The starting design is a 68-residue minibinder modelled against RelG, a bacterial toxin. Its structures and all effects on binding described here come from prediction, so they are presumably reasonable guesses, but none is a measurement.

Target sequence: MRAQGHPWKLEFRAGAQRALEGLAQRNPHIASKLIQKIQWLRKNVDSIRHEKLRGREEYSLHFGQYRVLYELDWTQQRIVIVRVGAHNAAYRG

Starting design: MKKKIKYTVRPLGKDAIVIRIENVENEEEFLRVGRRILKETGAKEALVYSIDKSNDGYSQLALIKRKQ

The predicted pose of the binder on its target:
């Protein structure tokens, strides 16, 4: 059991939202697992080591060949999902 | 005063739907509304998300399945 403050909010940039919808349409099983990983991130922001992209402000969360790029706002306790995509494609969109 | 919950539903592949929900206030409400709509439509799965551009509300994403 874990002591909890206010839950972190999720925000999705429009491109990230479209990518998740497309993935869910083409590969619902993969999309479900990726969503579970995003929820794990939200529940564990305070306790995990966030991997920062070299030379960028974003952090990355890996799942197989997919990456989720996100930003953290510690003051507002908000995670902004910036991009979702296969490795290398995450920077496009 | 609480704003009315608004939502849209569209198809996602063969047996699933996408539900966009506005004006939910917390995760419990978000999941409850998503499950209700999933049940009403008869779909097997729903990709459910909320968008709140004001940042005053709850933003969430879930993939839920209808229980047998």
């Amino acid at each position: 059991m874990r002591a909890q403050g206010h839950p972190w909010k999720l925000e999705f940039r429009a491109g990230a939202q479209r990518a998740l919808e497309g993935l869910a349409q083409r590969n619902p099983h993969i999309a479900s697992k990726l969503i579970q990983k995003i929820q794990w991130l939200r529940k564990n922001v305070d306790s995990i080591r966030h991997e920062k992209l070299r030379g960028r402000e974003e952090y990355s969360l890996h799942f197989g060949q997919y990456r989720v790029l996100y930003e953290l706002d510690w003051t507002q306790q908000r995670i902004v999902i910036v991009r979702v995509g296969a490795h290398n494609a995450a920077y496009r969109g | 005063m609480k704003k009315k919950i608004k939502y849209t539903v569209r198809p996602l592949g063969k047996d699933a739907i996408v539900i966009r929900i506005e004006n939910v206030e917390n995760e419990e409400e978000f999941l409850r509304v998503g499950r209700r709509i999933l049940k009403e439509t008869g779909a097997k799965e729903a990709l459910v998300y909320s968008i709140d551009k004001s940042n005053d509300g709850y933003s969430q994403l879930a993939l839920i399945k209808r229980k047998q």

The binder lays its β-sheet against the target's helices and an adjoining strand. On binder strand 1, Arg10 forms a salt bridge with target Glu21, and Leu12 rests on target Ala24 and Gln25. On strand 3, Leu47 and Tyr49 also cover target Glu21, with Tyr49 reaching target Gln17.

On binder strand 4, Ser59 pairs with the backbone of target Leu10, and Gln60 hydrogen-bonds to target Gln39. Further along, Leu61 lies against target Phe12 and Ile35, and Leu63 against target Ser32. Glu27, in the binder's helix, forms a salt bridge with target Arg42. This design is the current lead at the outset, and every substitution is made in the binder.

How does a mutant with Asn55 to Glu and Gln60 to Trp fare?

Result: It underperforms in silico and cannot be placed reliably on the target. Loop residue Asn55 had a backbone hydrogen bond to target Lys9, and Gln60 bonded to target Gln39. A negative charge near target Glu11 or the bulk of tryptophan could be responsible, so the starting design stays.

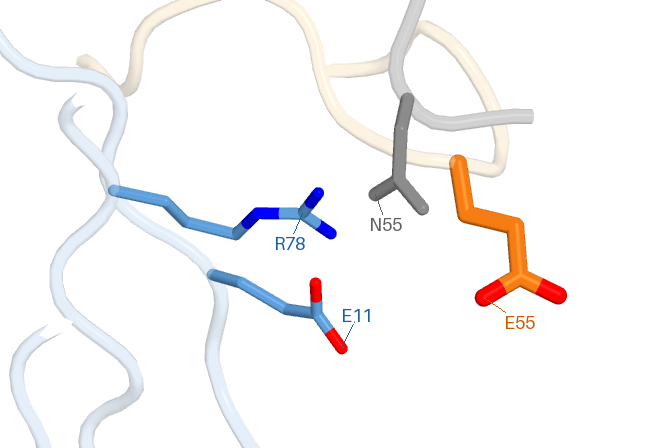
Asn55 to Glu is overlaid on the earlier pose near target Glu11 and Arg78, with the old side chain gray, the new one orange and target residues blue. Dashes in these pictures mark polar contacts in a single prediction; the text follows the consensus of the predictions, so the two can differ.

What follows from Leu12 to Val with Leu61 to His?

Result: The pair underperforms in silico, leaving the binding position uncertain. Valine shortens the side chain that reached target Ala24 and Gln25, while histidine brings polar atoms to the hydrophobic patch at target Phe12 and Ile35. Either might weaken packing, and neither is kept.

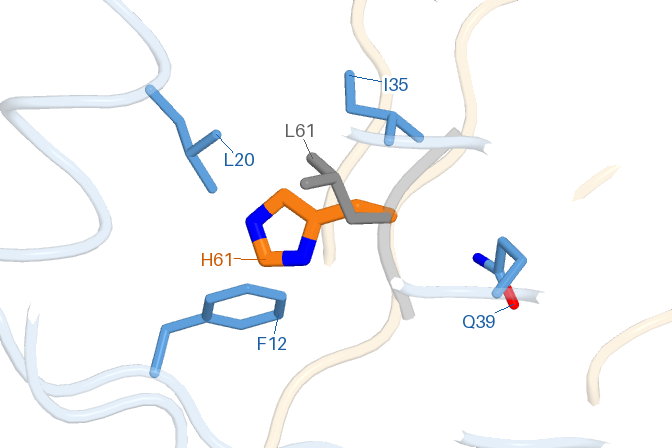
Leu61 to His is overlaid on the earlier pose beside target Phe12, Leu20, Ile35 and Gln39.

What is the effect of Glu27 to Asp and Tyr58 to Pro?

Result: This mutant outperforms in silico and becomes the current lead. The shorter Asp27 preserves the salt bridge to target Arg42. Tyr58 only grazed that arginine, and Pro58 makes no lasting contact, but binder Leu63 gains packing against target Ala31. Proline may stiffen the loop, though its share of the gain is unknown.

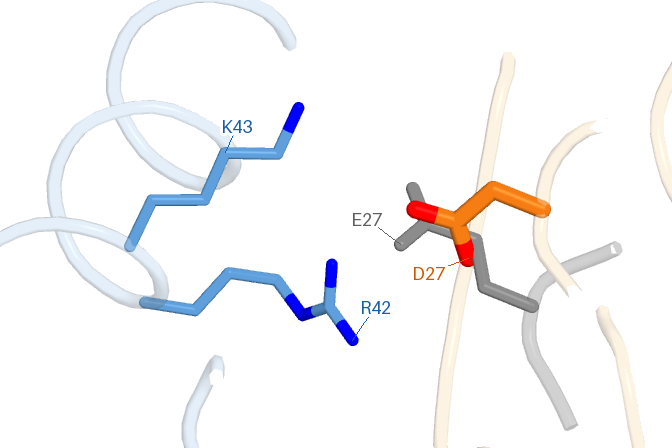
Glu27 to Asp is shown with target Arg42 and Lys43.

How does the current lead respond to Arg10 to Gln, Leu12 to Asp and Val18 to Ile?

Result: The mutant underperforms by a wide margin in silico, with no dependable pose, and is dropped. Gln10 cannot supply arginine's salt bridge to target Glu21, and Asp12 puts a negative charge where leucine touched that same glutamate. Exchanging attraction for repulsion is a plausible cause. Val18, on strand 2, had only brushed target Glu21.

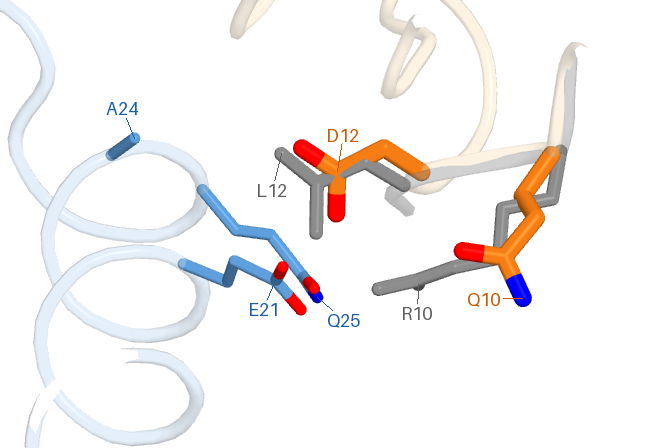
Leu12 to Asp and Arg10 to Gln are overlaid on the earlier pose near target Glu21, Ala24 and Gln25.

What does Ala62 to Pro do by itself?

Result: In silico it underperforms severely, and no clear binding position emerges. Ala62 hardly touched target Ile35, but it sits in strand 4 between two interface leucines. Proline lacks a backbone NH and fits poorly within a sheet, so it probably distorts the strand. Alanine stays.

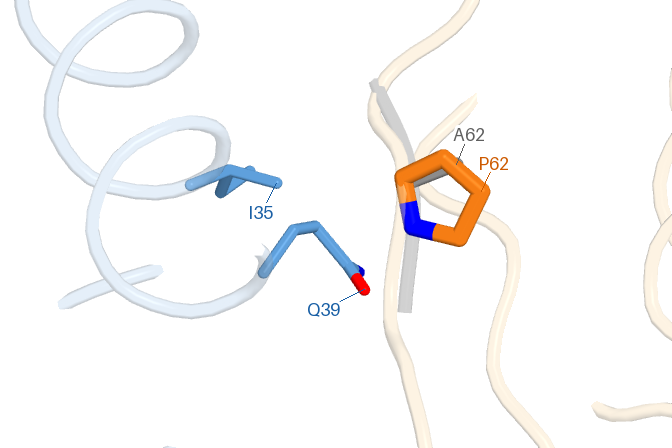
Ala62 to Pro is overlaid on the earlier pose near target Ile35 and Gln39.

Where do Arg36 to Lys and Gln60 to Ile leave the design?

Result: Together they outperform the current lead in silico and are carried forward. Helix position 36 has no regular target contact with either residue. In the preceding model Gln60 merely skimmed target Leu10, Gln39 and Arg42, and Ile60 skims the latter two. The contacts do not explain the gain, although β-branched isoleucine generally suits a strand.

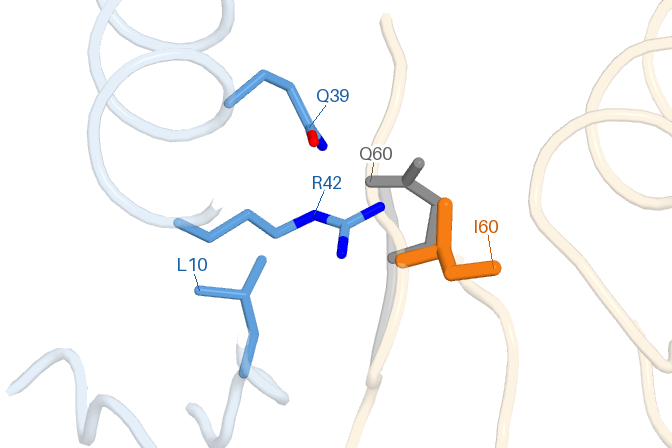
Gln60 to Ile is shown with target Leu10, Gln39 and Arg42.

How do Leu12 to Phe and Leu63 to Phe compare with the current lead?

Result: They underperform heavily in silico, and the binder's placement becomes unreliable. Leu12 lay against target Glu21 and Gln25, and Leu63 against target Pro28, Ala31 and Ser32. Rigid aromatic rings may fit one or both surfaces poorly, so both leucines remain.

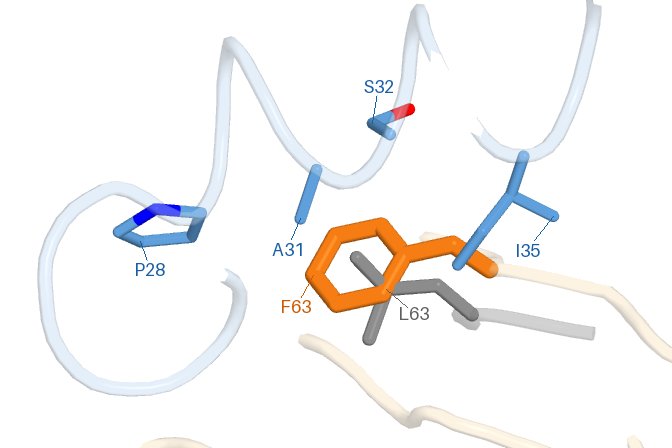
Leu63 to Phe is shown with target Pro28, Ala31, Ser32 and Ile35.

What happens with Leu12 to Asp and Gly57 to Asn?

Result: This mutant greatly underperforms in silico, has no trustworthy pose and is set aside. Aspartate again replaces hydrophobic packing with a like charge near target Glu21, which makes it the likelier cause. Gly57 had no consistent target contact, but its replacement could also affect the loop's shape.

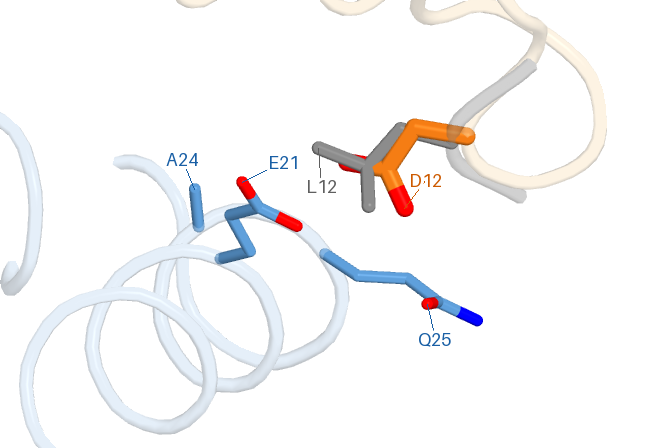
Leu12 to Asp is overlaid on the earlier pose near target Glu21, Ala24 and Gln25.

What comes of Tyr49 to Trp with Leu63 to Ile?

Result: The combination underperforms in silico and is not kept. Trp49 retains tyrosine's packing on target Phe12, Gln17 and Glu21, adding target Leu20 and a hydrogen bond to the glutamate. However, binder Leu61 loses target Leu20, and Ile63 trades target Pro28 for Ile35. The new contacts may simply displace better-fitting ones.

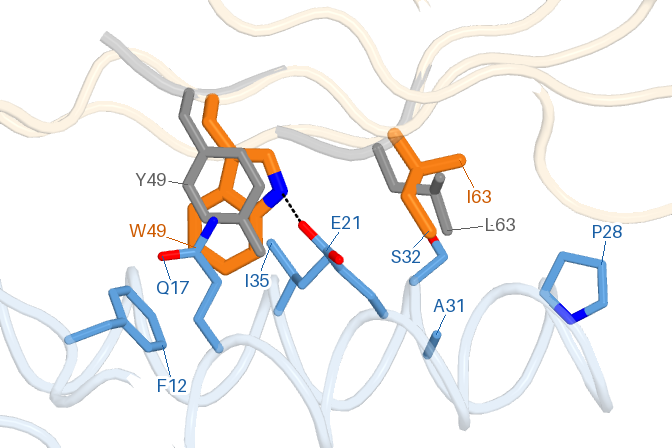
Leu63 to Ile and Tyr49 to Trp are shown with target Phe12, Gln17, Glu21, Pro28, Ala31, Ser32 and Ile35.

How does Ser59 to Ala perform alone?

Result: It underperforms the current lead in silico, so serine stays. Ser59 lightly touched target Trp8, Lys9, Leu10 and Arg42, whereas Ala59 packs against target Lys9 and Leu10. That closer contact does not explain the decline, though a hydroxyl may suit this partly polar spot.

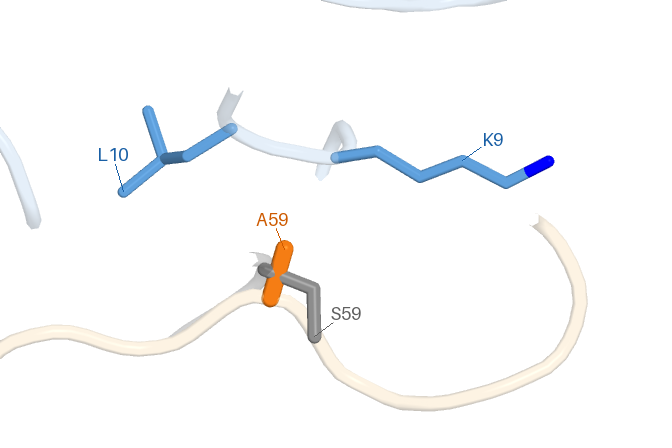
Ser59 to Ala is shown with target Lys9 and Leu10.

And if Ser59 to Ala is combined with Tyr49 to Lys?

Result: The mutant underperforms drastically in silico, finds no convincing pose and is discarded. Since alanine alone cost less, Lys49 probably accounts for the extra drop. Lysine could in principle pair with target Glu21, but it lacks the flat ring that covered target Phe12, Gln17 and Glu21.

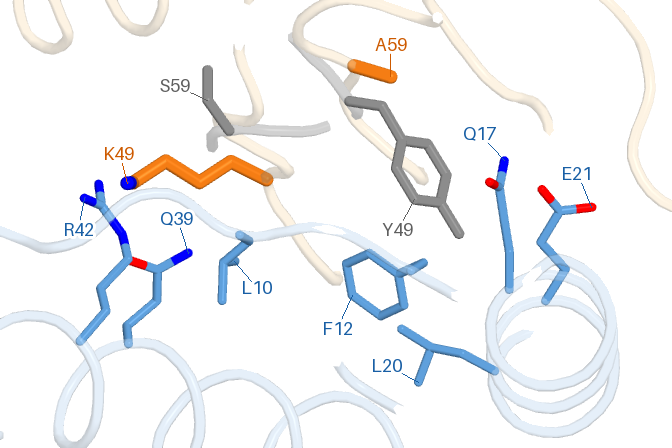
Tyr49 to Lys and Ser59 to Ala are overlaid on the earlier pose with target Leu10, Phe12, Gln17, Leu20, Glu21, Gln39 and Arg42.

What do Pro58 to Tyr and Leu61 to Gln bring?

Result: In silico they underperform sharply, with the binding position unresolved, and neither is adopted. Tyr58 was compatible with a defined pose in the starting design, so suspicion falls on Gln61. Like histidine earlier, it puts a polar group where leucine packed, here against target Phe12, Leu20 and Ile35.

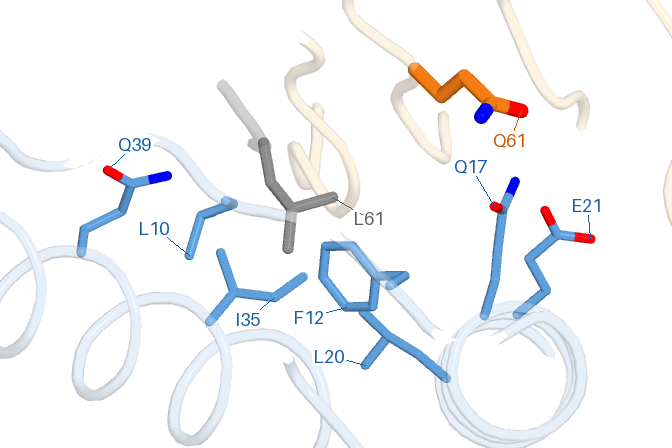
Leu61 to Gln is overlaid on the earlier pose with target Leu10, Phe12, Gln17, Leu20, Glu21, Ile35 and Gln39.

What is the outcome of Glu45 to Tyr?

Result: This single substitution outperforms in silico and gives the new current lead. Glu45, on strand 3, scarcely reached target Pro28. Tyrosine packs against that proline and hydrogen-bonds to the backbone of target Ala24 and Gln25, so both ring and hydroxyl appear useful. Binder Leu12 also gains contact with target Ala24, and binder Asn55 with target Lys9.

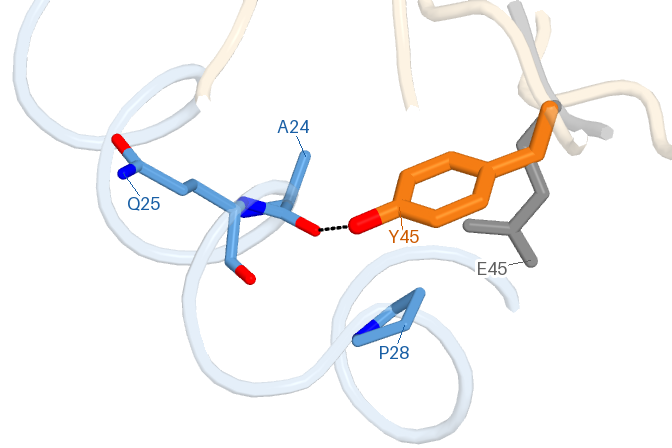
Glu45 to Tyr is shown with target Ala24, Gln25 and Pro28.

How does the design fare with Arg20 to Pro and Gly57 to Lys?

Result: It underperforms in silico, and the current lead stands. Position 20 has no stable target contact either way, and Lys57 only just reaches target Glu11. The pose shifts: binder Ile60 gains target Phe12 and Leu20, and binder Leu47 gains target Ala24. Meanwhile binder Leu12 and Val18 leave target Glu21, and Tyr45 loses its bond to target Ala24. Proline may be disturbing strand 2.

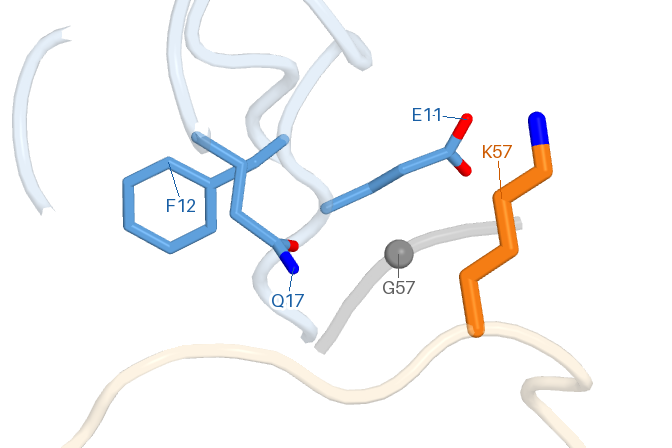
Gly57 to Lys is shown with target Glu11, Phe12 and Gln17.

What does Ser59 to Ala do now that Tyr45 is present?

Result: Once more it underperforms in silico and is left out. Ser59 rested on target Lys9, and Ala59 adds target Leu10, but binder Val18 loses its packing on target Glu21. In this pose, alanine seems a poorer fit beside the target's strand.

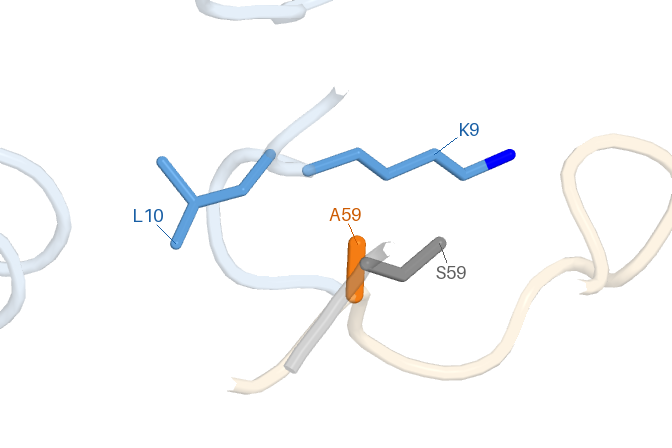
Ser59 to Ala is shown beside target Lys9 and Leu10.

What about Val24 to Ala, Gly42 to Lys and Ser59 to Ala together?

Result: The trio outperforms in silico, and all three enter the current lead. Binder loop positions 24 and 42 make no sustained target contact before or after, yet the pose shifts. Position 59 moves from target Lys9 to Phe12, a natural partner for a methyl group, and binder Ile60 packs there too. Binder Asp56 gains a salt bridge to target Arg78, while also approaching the like charge of target Glu11.

Binder Leu12 and Tyr45 lose their contacts with target Ala24, and binder Val18 leaves target Glu21. Because Ala59 alone underperformed, the gain appears to depend on one or both loop substitutions, perhaps through the altered pose.

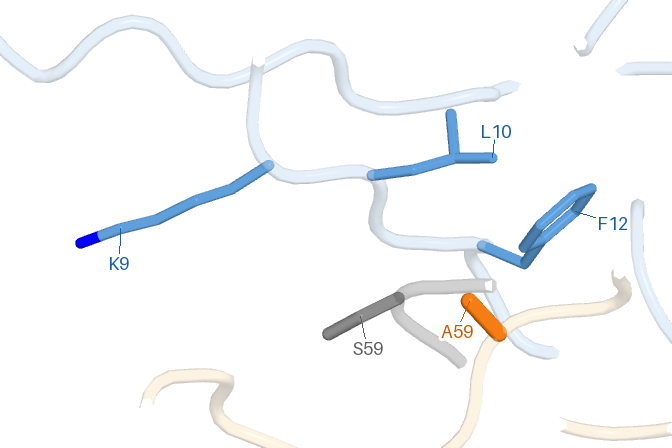
Ser59 to Ala is shown with target Lys9, Leu10 and Phe12.

What results from Gly13 to Leu, Ala16 to Pro and Phe30 to Ala?

Result: This mutant underperforms in silico and is not retained. Only Gly13 had even a glancing contact, with target Gln25, and none of the new residues holds one. Binder Leu12 swaps target Gln25 for Ala24 and binder Leu63 gains target Ala31, but Tyr49 loses both its hydrogen bond and its packing with target Gln17. The effect is probably indirect, through the binder's fold.

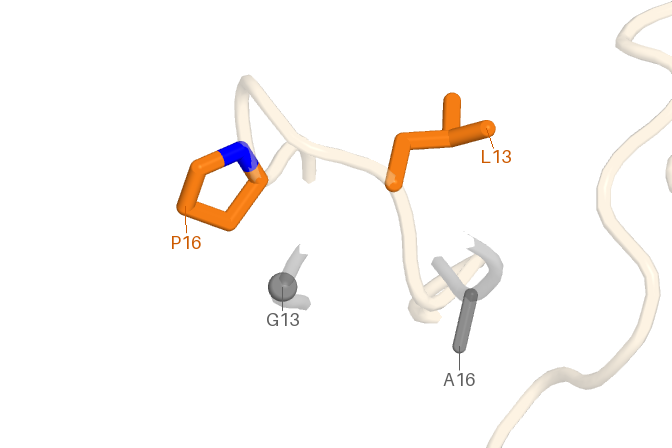
Gly13 to Leu and Ala16 to Pro are shown with the old binder overlaid on the new pose and no target residue near enough to draw.

How do Ile5 to Gln, Phe30 to Ala and Ile37 to Val affect the design?

Result: They underperform in silico, leaving the current lead unchanged. None of these positions has a persistent target contact. Binder Leu12 gains target Ala24 and Leu63 gains target Ala31, but Tyr49 again lets go of target Gln17, and Asp27 loses its salt bridge to target Arg42. Both mutants with Ala30 lose the glutamine contact, suggesting that the phenylalanine supports the fold, though it is never changed alone.

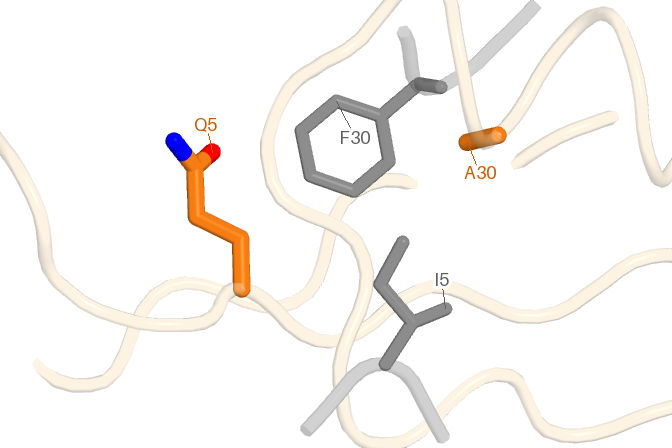
Ile5 to Gln and Phe30 to Ala are shown with the old binder overlaid on the new pose and no target residue near enough to draw.

The best design overall is the lead produced by Val24 to Ala, Gly42 to Lys and Ser59 to Ala, which also carries Asp27, Lys36, Tyr45, Pro58 and Ile60. It far outperforms the starting design in silico, and its interface is predicted with confidence.

Final design: MKKKIKYTVRPLGKDAIVIRIENAENDEEFLRVGRKILKETKAKYALVYSIDKSNDGPAILALIKRKQ

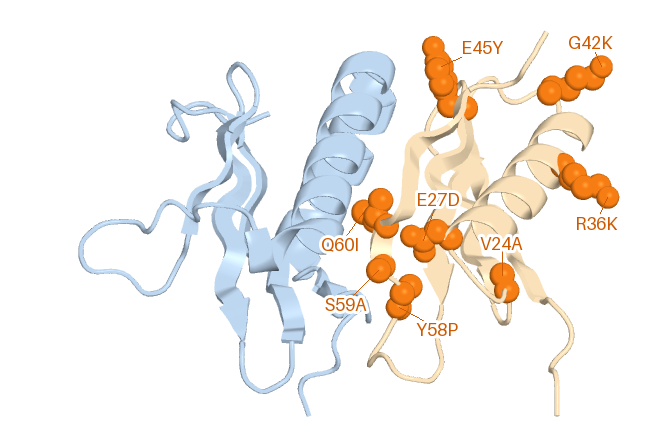
The whole final complex is shown with the target pale blue, the binder pale orange and side chains that differ from the start as orange spheres.

For this target, the predictions favor hydrophobic side chains on strand 4 facing target Phe12, Leu20 and Ile35. Binder Leu61 fills that role early on, whereas in the final pose Ile60 covers the patch and bonds through its backbone to target Gln39, with Ala59 alongside on target Phe12. Binder Leu63 fits against target Ala24, Pro28 and Ser32, and Leu12 against target Gln25. Tyrosines suit binder position 45, on target Pro28, and position 49, which hydrogen-bonds to target Gln17 and Glu21 while Leu47 packs on the glutamate.

Around this packing, the models favor complementary charges: binder Arg10 with target Glu21, binder Asp27 with target Arg42 and Lys43, and binder Asp56 with target Arg78. They disfavor proline at binder position 62 and Ala59 introduced alone. On the weaker evidence of combined substitutions, they also argue against an acid at 12, polar residues at 61, lysine at 49, bulkier rings at 12, 49 or 63, and shrinking the binder's Phe30.